Interviewer: How does a nanobody grip helices whose exposed hydrophobic side chains lie among acidic and polar ones? That is the problem at this site on a Pseudomonas NYN domain-containing protein.

The target is: MRTGIYVDSDNISSSGGSYMRYETLRRFYEASSVVTIAKAYHAFDEVLAEEKPEYANWHAAHVARIQGAGFRLLIKPVKRYNNDTGTSRKGNVDVELTVDVLTQADKLDRVVLVTGDGDFVALAQALQAKGVRVEVVAFKNISSDLVQIADVFLNAYLIPDILAGDAQPRDRVIQIMNVDLNGQRAFYSCLEQAPTSLSPDDPAWLRGELRLTKSMIDSRNFRPGKILAWRGRNADEQAFEVLATQRL

The starting nanobody is: EVQLVESGGRLVRTGGSLRLSCAASGFTSSIHLMGWFRQAPGKEREVVAAIMLSKDNTYHASFVKGRFTISRDNAKNTVYLQMNSLKPEDTAVYYCAALGGPSPTIRTYQLYWGQGTQVTVSS

The predicted pose of the binder on its target:
Amino acid sequence: MRTGIYVDSDNISSSGGSYMRYETLRRFYEASSVVTIAKAYHAFDEVLAEEKPEYANWHAAHVARIQGAGFRLLIKPVKRYNNDTGTSRKGNVDVELTVDVLTQADKLDRVVLVTGDGDFVALAQALQAKGVRVEVVAFKNISSDLVQIADVFLNAYLIPDILAGDAQPRDRVIQIMNVDLNGQRAFYSCLEQAPTSLSPDDPAWLRGELRLTKSMIDSRNFRPGKILAWRGRNADEQAFEVLATQRL
Amino acid sequence: EVQLVESGGRLVRTGGSLRLSCAASGFTSSIHLMGWFRQAPGKEREVVAAIMLSKDNTYHASFVKGRFTISRDNAKNTVYLQMNSLKPEDTAVYYCAALGGPSPTIRTYQLYWGQGTQVTVSS
């Protein structure tokens, strides 16, 4: 199976993934396939880089991190326009990503779109019409339409070691799948390693349950689709941090 | 019925200019992207330029950057390719493509193709 990974880097960076480890992402998909294409797309603001050394330094480090992880990086300069209402900026890489995927899809069995941007629904459907499997990966601010159309959606927080340094939760990340309020239980899934198959029953998917206390029920943090960092051995409300909410 | 109709392909001399147009009809939902592809004999079809209609942003392949410009008619589903400083290696059939949907009740997007227009650049 041949996989192409396409990262909307600006969307991901602004939506929970600013410290995403690109090598970890690539290796996650290498466990089940041959990754033949790995591309990232970034809009670079040259004027801001001249005005703010911190932005320029971040950009240089960002480029090095992505390229060092075996990704080809497309960088589009941001353009600024003066008009009747003032100065505007255009720095969007959606067309470049879309064109690349459409021209390369015939050589792929699976496309992984790493973005939460709903503007990619049309691309996803066009790929599916060609018989290409479309998987979507994102952390936060995810279009419900994009999740709904994807063959598989994976919340990126669930990928083991996906965030660099202190940005990575030190303990387990879980997704709440079901809740039985009468039985005071929540059922969860998590990953400790990358799946080696496409089966939703792949043994890499660990499943468990939490006994819900009254405070956990009252908090509403233990509902289907919640992505939680589980910080310890106890199971009270304070042992968990909500990272994201994702509709199942 | 979805249709993409290209026009404007012809023979021109090296260094010349040409404007291609593509009119899209039969799309009942918004067209997401329109673009130009080309295919020379014995070669694979390749993207020349594209425009994402919802955001009005554009892409141009590196081999045509500065020479070709994609644009659209804001009032119509029509796109243009202005081709300047033409070279013999630009000789190809140029195809219009659109990513869009044929029905407002079924949200399905597909990539549709025109029949192509021949551009020939002579020495």
């Amino acid at each position: 199976m041949r996989t192409g990974i396409y990262v909307d880097s600006d969307n991901i960076s602004s939506s929970g993934g600013s410290y995403m480890r690109y090598e970890t992402l690539r290796r996650f998909y290498e466990a089940s396939s041959v990754v033949t294409i790995a591309k990232a797309y970034h809009a670079f603001d040259e004027v801001l880089a001249e005005e703010k050394p911190e932005y320029a330094n971040w950009h240089a480090a960002h480029v090095a991190r992505i390229q060092g992880a075996g990704f080809r990086l497309l960088i589009k300069p941001v353009k600024r326009y003066n008009n009747d209402t003032g100065t505007s900026r255009k720095g969007n890489v959606d067309v470049e990503l879309t064109v690349d995927v459409l021209t390369q899809a015939d050589k792929l069995d699976r496309v992984v779109l790493v973005t939460g941007d709903g503007d990619f629904v049309a691309l996803a459907q066009a790929l599916q019409a060609k018989g290409v499997r479309v998987e979507v990966v994102a952390f936060k601010n995810i279009s419900s339409d994009l999740v709904q159309i994807a063959d598989v959606f994976l919340n990126a927080y669930l990928i083991p070691d996906i965030l660099a340094g202190d940005a990575q939760p030190r303990d387990r990340v879980i997704q709440i799948m079901n809740v039985d309020l009468n039985g005071q239980r929540a059922f969860y899934s998590c990953l400790e390693q990358a799946p080696t198959s496409l089966s939703p029953d792949d043994p890499a998917w660990l499943r468990g349950e939490l006994r819900l206390t009254k405070s956990m029920i009252d908090s509403r943090n233990f509902r289907p689709g919640k992505i939680l960092a589980w910080r310890g051995r106890n199971a009270d409300e304070q042992a968990f941090e909500v990272l994201a909410t994702q509709r199942l | 019925e979805v249709q993409l109709v290209e026009s404007g392909g012809r023979l021109v001399r090296t260094g010349g200019s040409l404007r291609l147009s593509c009119a899209a009809s039969g799309f009942t939902s918004s067209i997401h992207l329109m673009g130009w592809f080309r295919q020379a004999p014995g070669k694979e079809r390749e993207v020349v330029a594209a425009i994402m209609l919802s955001k009005d942003n554009t892409y141009h392949a590196s081999f045509v950057k500065g020479r070709f410009t994609i644009s659209r008619d804001n009032a119509k589903n029509t796109v243009y390719l202005q081709m300047n400083s033409l070279k013999p290696e630009d000789t190809a059939v140029y195809y219009c493509a659109a990513l869009g949907g044929p029905s407002p009740t079924i949200r399905t997007y597909q990539l549709y193709w025109g029949q192509g227009t021949q551009v020939t650049v002579s020495s």

Designer: It has to cover the greasy surface while giving the polar groups partners. All structures and binding effects here are computed, not measured. Numbering runs sequentially along each chain, not by an antibody scheme, and each mutant is compared with the template, the best design so far.

Interviewer: In the binder's CDR3, the backbone of Arg107 hydrogen-bonds to target Gln125. What does Arg107→Pro do to the strength of the complex?

Designer: It is predicted to weaken it greatly, and no reliable binding pose emerges. Proline has no backbone NH and restricts loop shape, either of which could explain that.

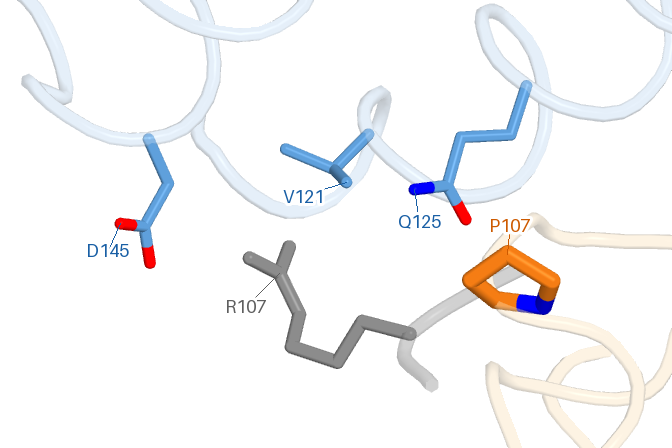
Arg107→Pro overlaid on the template's pose near target Val121, Gln125 and Asp145, with the old side chain gray, the new orange and target residues blue. Here and below, any dashes link polar atoms that lie close in one sampled model; the text counts only contacts that most of the models share.

Interviewer: In CDR2, Asn57 bonds to the backbone of target Asn92 and touches Val95, while Tyr59 covers target Val95, Glu96 and Val99. What's the verdict on Asn57→Tyr/Tyr59→Thr/Arg107→Pro?

Designer: Unfavorable: much weaker predicted binding, with no dependable pose. Pro107 is damaging alone, so the CDR2 substitutions cannot be judged.

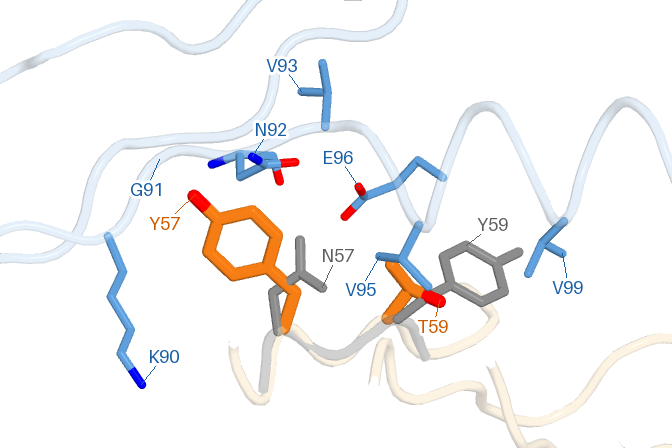
Asn57→Tyr/Tyr59→Thr overlaid on the template's pose near target Asn92, Val95, Glu96 and Val99.

Interviewer: Thr108 in CDR3 only grazes target Gln125. How would Thr108→Arg change the interaction?

Designer: It would be expected to strengthen it, and this becomes the template. Arginine also just grazes Gln125, but binder Gln110 now meets target Ala129, so the benefit may be indirect.

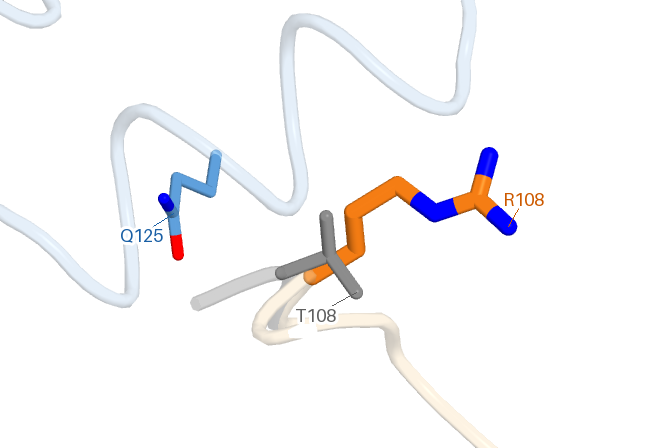
Thr108→Arg beside target Gln125.

Interviewer: Binder Ile106 has no lasting contact, while Tyr109 lies against target Ala122 and Gln125 and bonds through its backbone to Gln125 and Ala126. Does Ile106→Pro/Tyr109→Asn undermine the template?

Designer: No, it builds on it in the predictions, and both substitutions carry forward. Asn109 keeps the packing and the Ala126 bond, and its side chain bonds to Gln125, which Pro106 brushes. Binder Glu44 loses its salt bridge to target Lys107. Loop stiffening or the new bond may outweigh that loss.

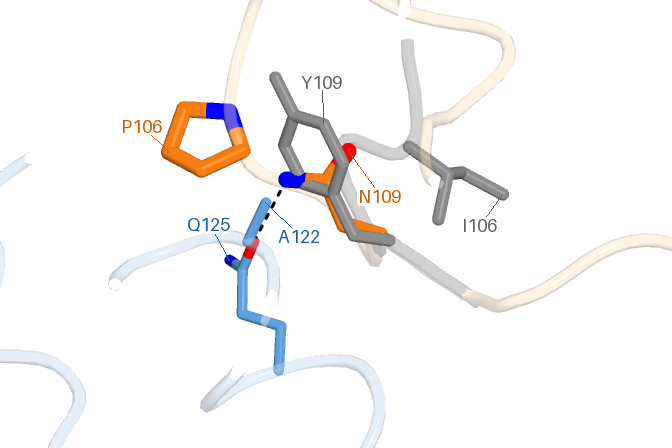
Ile106→Pro/Tyr109→Asn beside target Ala122 and Gln125.

Interviewer: Ala50 in CDR2 just reaches target Val95 and Val99. What's the effect of Ala50→Arg?

Designer: Negative, and strongly so, by prediction. No convincing pose remains, probably because a long, charged side chain fits poorly against those valines.

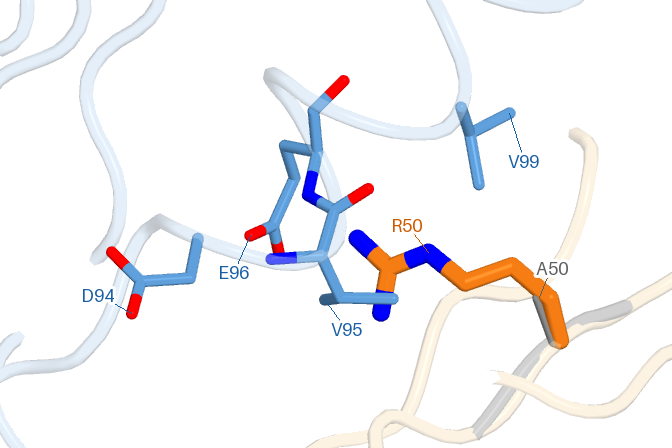
Ala50→Arg overlaid on the template's pose near target Asp94, Val95, Glu96 and Val99.

Interviewer: In CDR3, Pro106 brushes target Gln125 and Leu111 rests on target Leu102. What does Pro106→Asn/Leu111→Arg do to the complex?

Designer: It weakens the modelled complex severely. Asn106 finds no steady partner, and Arg111 sits near target Lys130. The pose shifts, and binder Asn57 loses bonds to target Lys76 and Asn92. Trading hydrophobic contact for charge repulsion is a plausible cause.

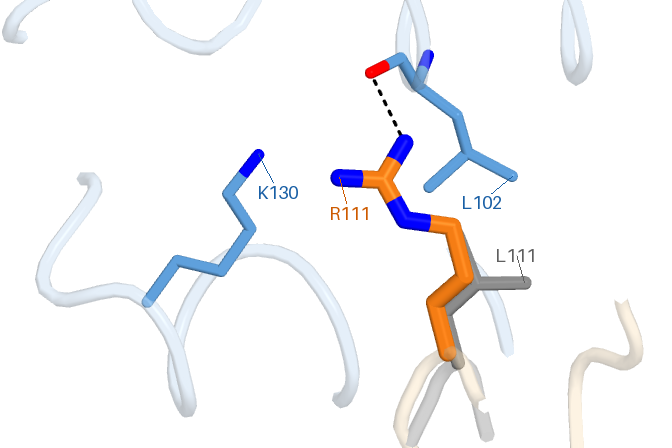
Leu111→Arg beside target Leu102 and Lys130.

Interviewer: What's the verdict on Tyr59→Trp/Leu111→Trp, enlarging the residues over target Val95, Glu96, Val99 and Leu102?

Designer: Unfavorable: far weaker computed binding. Both tryptophans keep the old partners, so the contacts don't explain it. One or both may be too bulky.

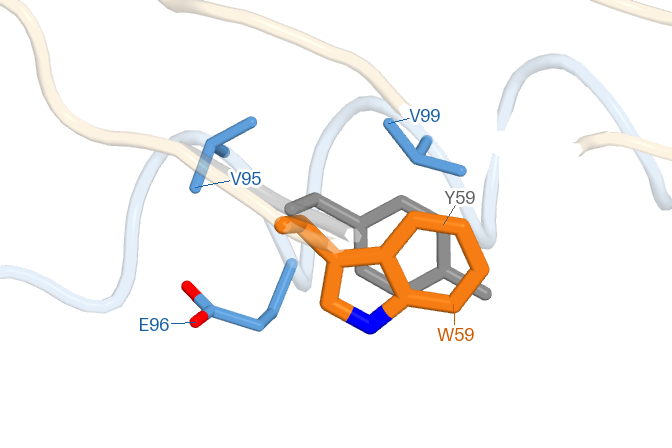
Tyr59→Trp beside target Val95, Glu96 and Val99.

Interviewer: CDR3's Leu99 and Leu111 meet target Ala122 and Leu102, respectively. How would Leu99→Asn/Leu111→Ile change things?

Designer: It would sharply weaken predicted binding, leaving no trustworthy pose. Asparagine brings polarity to a hydrophobic contact and isoleucine branches closer to the backbone. Either could spoil the fit.

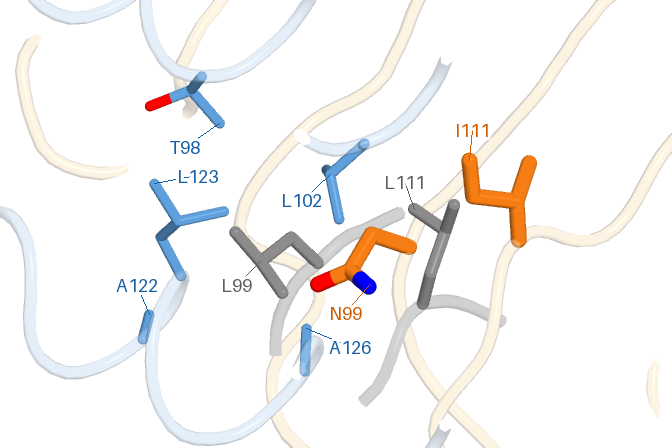
Leu99→Asn/Leu111→Ile near target Thr98, Leu102, Ala122, Leu123 and Ala126.

Interviewer: Binder Pro106 skims target Gln125, Asn109 bonds to target Gln125 and Ala126, and Gln110 touches target Ala129. Does Pro106→Thr/Asn109→Tyr/Gln110→Phe undermine that?

Designer: Yes, predicted binding is weaker. Thr106 has no stable contact, and Phe110 still meets Ala129. Tyr109 keeps the packing but loses both bonds, which may matter even though binder Arg107 regains its backbone bond to Gln125.

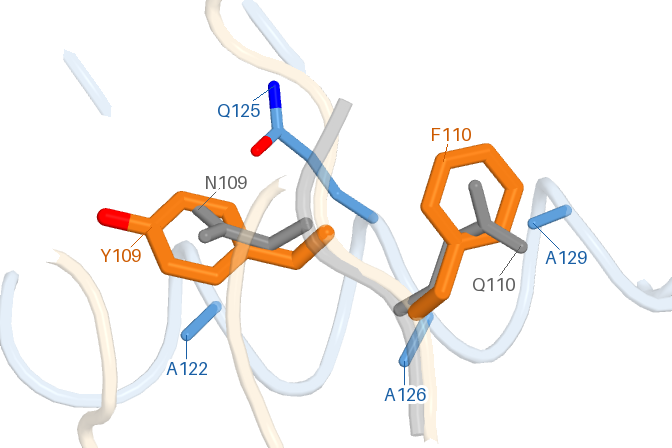
Asn109→Tyr/Gln110→Phe beside target Ala122, Gln125, Ala126 and Ala129.

Interviewer: Binder Ala50 sits by the target's valines, Asn57 bonds to target Lys76 and Asn92, and Arg108 now skims target Gln128 and Ala129. What's the effect of Ala50→Val/Asn57→Arg/Arg108→Phe?

Designer: Strongly negative in the predictions, without a settled pose. Arginine may be too long to reproduce Asn57's bonds, though no substitution is isolated here.

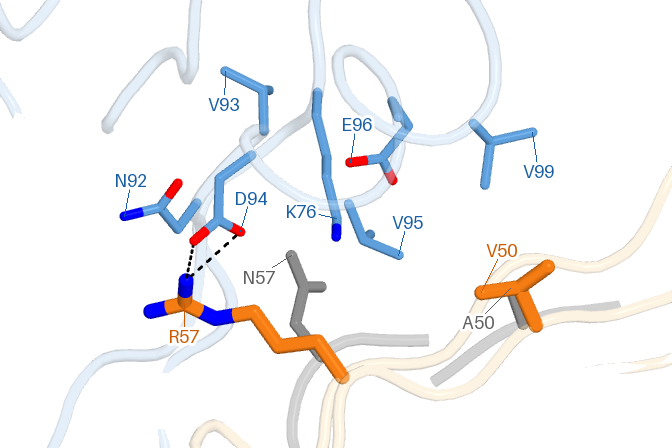
Ala50→Val/Asn57→Arg near target Lys76, Asn92, Val95 and Val99.

Interviewer: Thr58 in CDR2 lightly touches target Lys76, Val95 and Glu96, and Asn109 bonds to target Gln125 and Ala126. What does Thr58→Tyr/Asn109→Ser do to binding strength?

Designer: Nothing notable is predicted, so the template stays. Tyr58 remains peripheral and Ser109 reproduces asparagine's contacts, suggesting another small polar residue can serve there.

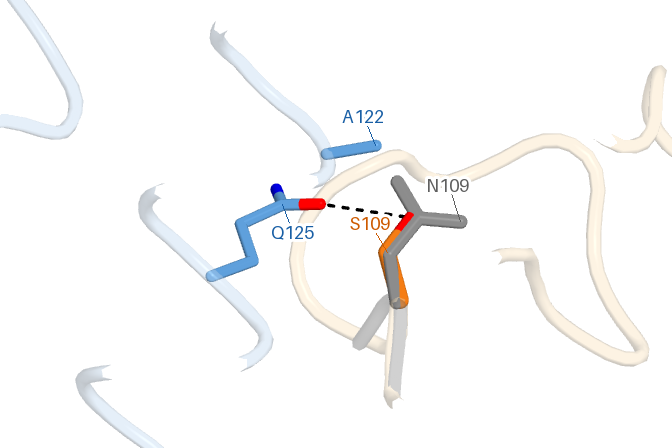
Asn109→Ser beside target Ala122 and Gln125.

Interviewer: Binder Tyr59 spans target Val95, Glu96 and Val99, while Asn109 and Gln110 engage the target from Ala122 to Ala129. What's the verdict on Tyr59→Thr/Asn109→Tyr/Gln110→Phe?

Designer: Unfavorable: much weaker expected binding. Thr59 no longer reaches Val99, and Tyr109 lacks the side-chain bond to target Gln125, although Phe110 keeps Ala129 and Arg107 regains its backbone bond. Uncovering Val99 plausibly contributes.

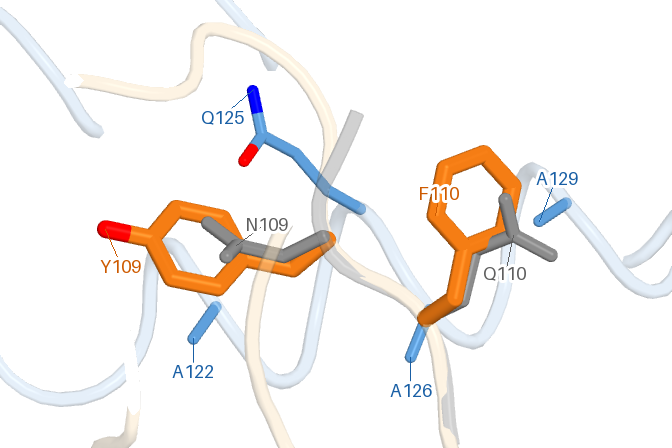
Asn109→Tyr/Gln110→Phe near target Ala122, Gln125, Ala126 and Ala129.

Interviewer: Thr28 in CDR1 has no regular partner, whereas Asn57 bonds to target Lys76 and Asn92, and Asn109 to target Gln125 and Ala126. How would Thr28→Ile/Asn57→Arg/Asn109→Tyr change the interaction?

Designer: It would be expected to weaken it greatly, and the pose is uncertain. Suspicion falls again on replacing Asn57, but that never happens alone.

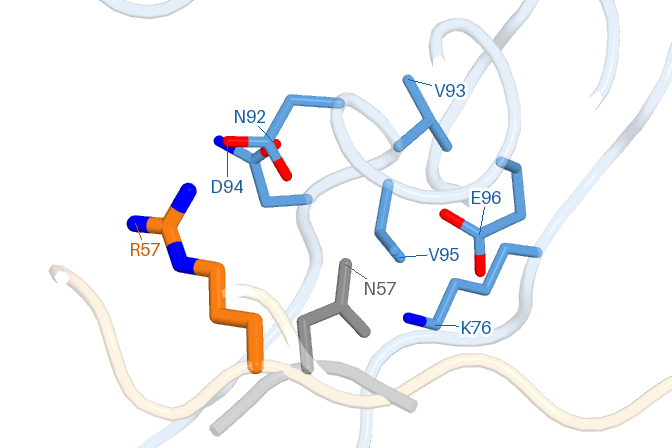
Asn57→Arg near target Lys76, Asn92 and Val95.

Interviewer: Gly101 in CDR3 makes no consistent contact, Asn109 has those same bonds, and Gln110 rests on target Ala129. Does Gly101→Asn/Asn109→Tyr/Gln110→Ala undermine the template?

Designer: No, it improves predicted binding and becomes the template. Asn101 has no steady partner, Ala110 grazes target Ala126, and Tyr109 lies on target Ala122 and Gln125, with a backbone bond to the latter. Elsewhere, binder His32 bonds to the backbone of target Asp119, Glu44 pairs with target Lys107, and Arg107's backbone bonds to Gln125. Since Tyr109 also appears in poorer mutants, the combination may simply seat the binder better.

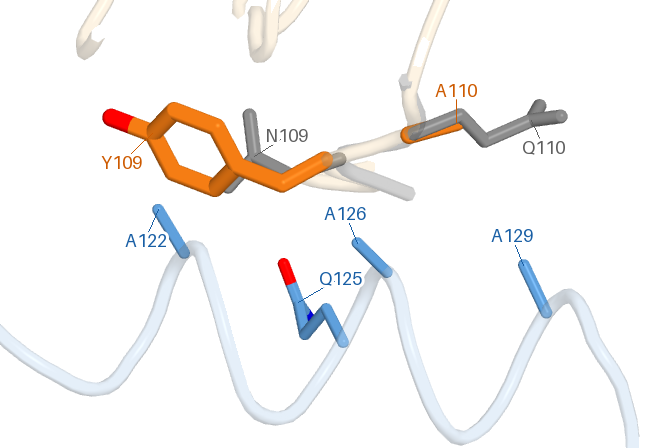
Asn109→Tyr/Gln110→Ala beside target Ala122, Gln125, Ala126 and Ala129.

Interviewer: With that tyrosine against target Ala122 and Gln125, what's the effect of Tyr109→Phe?

Designer: Neutral, as modelled, so tyrosine stays. Phenylalanine keeps those contacts and adds a backbone bond to target Ala126. The hydroxyl appears dispensable.

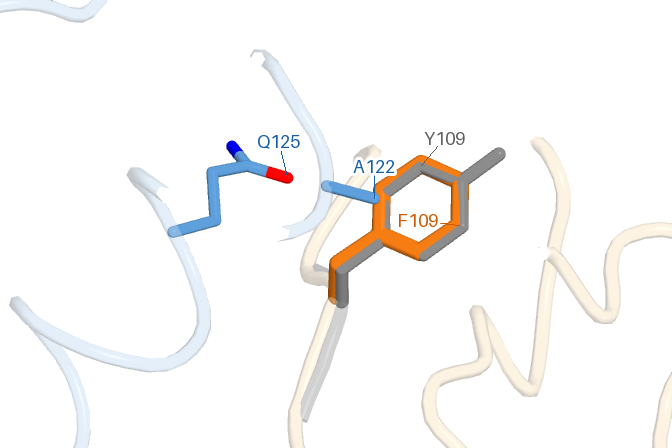
Tyr109→Phe beside target Ala122 and Gln125.

Interviewer: Met52 in CDR2 covers target Asp94, Val95 and Thr98. Arg107 bonds to target Gln125 and forms a salt bridge with Asp145, and Ala110 grazes target Ala126. What does Met52→Ile/Arg107→Pro/Ala110→Gly do to the complex?

Designer: It is predicted to weaken it greatly. Ile52 misses Thr98, Pro107 loses both interactions, and Gly110 still grazes Ala126. Proline could account for the drop, given its effect alone.

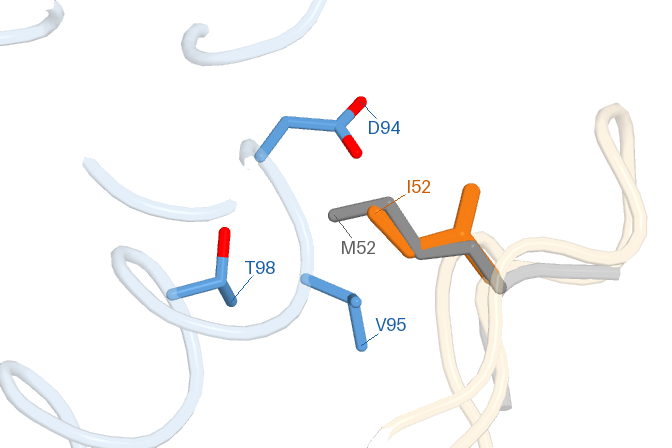
Met52→Ile beside target Asp94, Val95 and Thr98.

Interviewer: Which design ranks highest overall?

Designer: The one carrying Gly101→Asn/Ile106→Pro/Thr108→Arg/Gln110→Ala, which has a confidently modelled interface and is predicted to bind far better than the start.

Its sequence is: EVQLVESGGRLVRTGGSLRLSCAASGFTSSIHLMGWFRQAPGKEREVVAAIMLSKDNTYHASFVKGRFTISRDNAKNTVYLQMNSLKPEDTAVYYCAALGNPSPTPRRYALYWGQGTQVTVSS

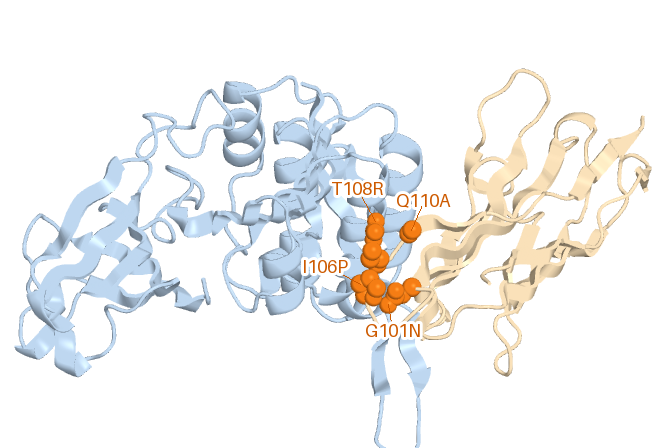
The final complex, with the target pale blue, the binder pale orange and side chains that differ from the start as orange spheres.

Interviewer: What does this target want from a binder?

Designer: The predictions favor closely fitted hydrophobic cover: Met52 and Tyr59 around target Val95, Leu33 on target Thr98, framework Phe37 and Val47 at target Thr103, and Leu99 and Leu111 on target Ala122 and Leu102. Around that, they favor polar partners: Asn57 for target Lys76 and Asn92, Lys55 for target Asp94 and Asp119, His32 for that Asp119 backbone, Glu44 for target Lys107, and Arg107 for target Gln125 and Asp145.

Binder position 109 accepts aromatic or small polar side chains, depending on its neighbors, and the predicted gains come from CDR3 substitutions mostly at the interface's edge. The predictions argue against proline at 107 and arginine at 50. Less certainly, because those substitutions come in combinations, they also argue against replacing Asn57, resizing Tyr59, or changing the shape or polarity of Leu99 and Leu111.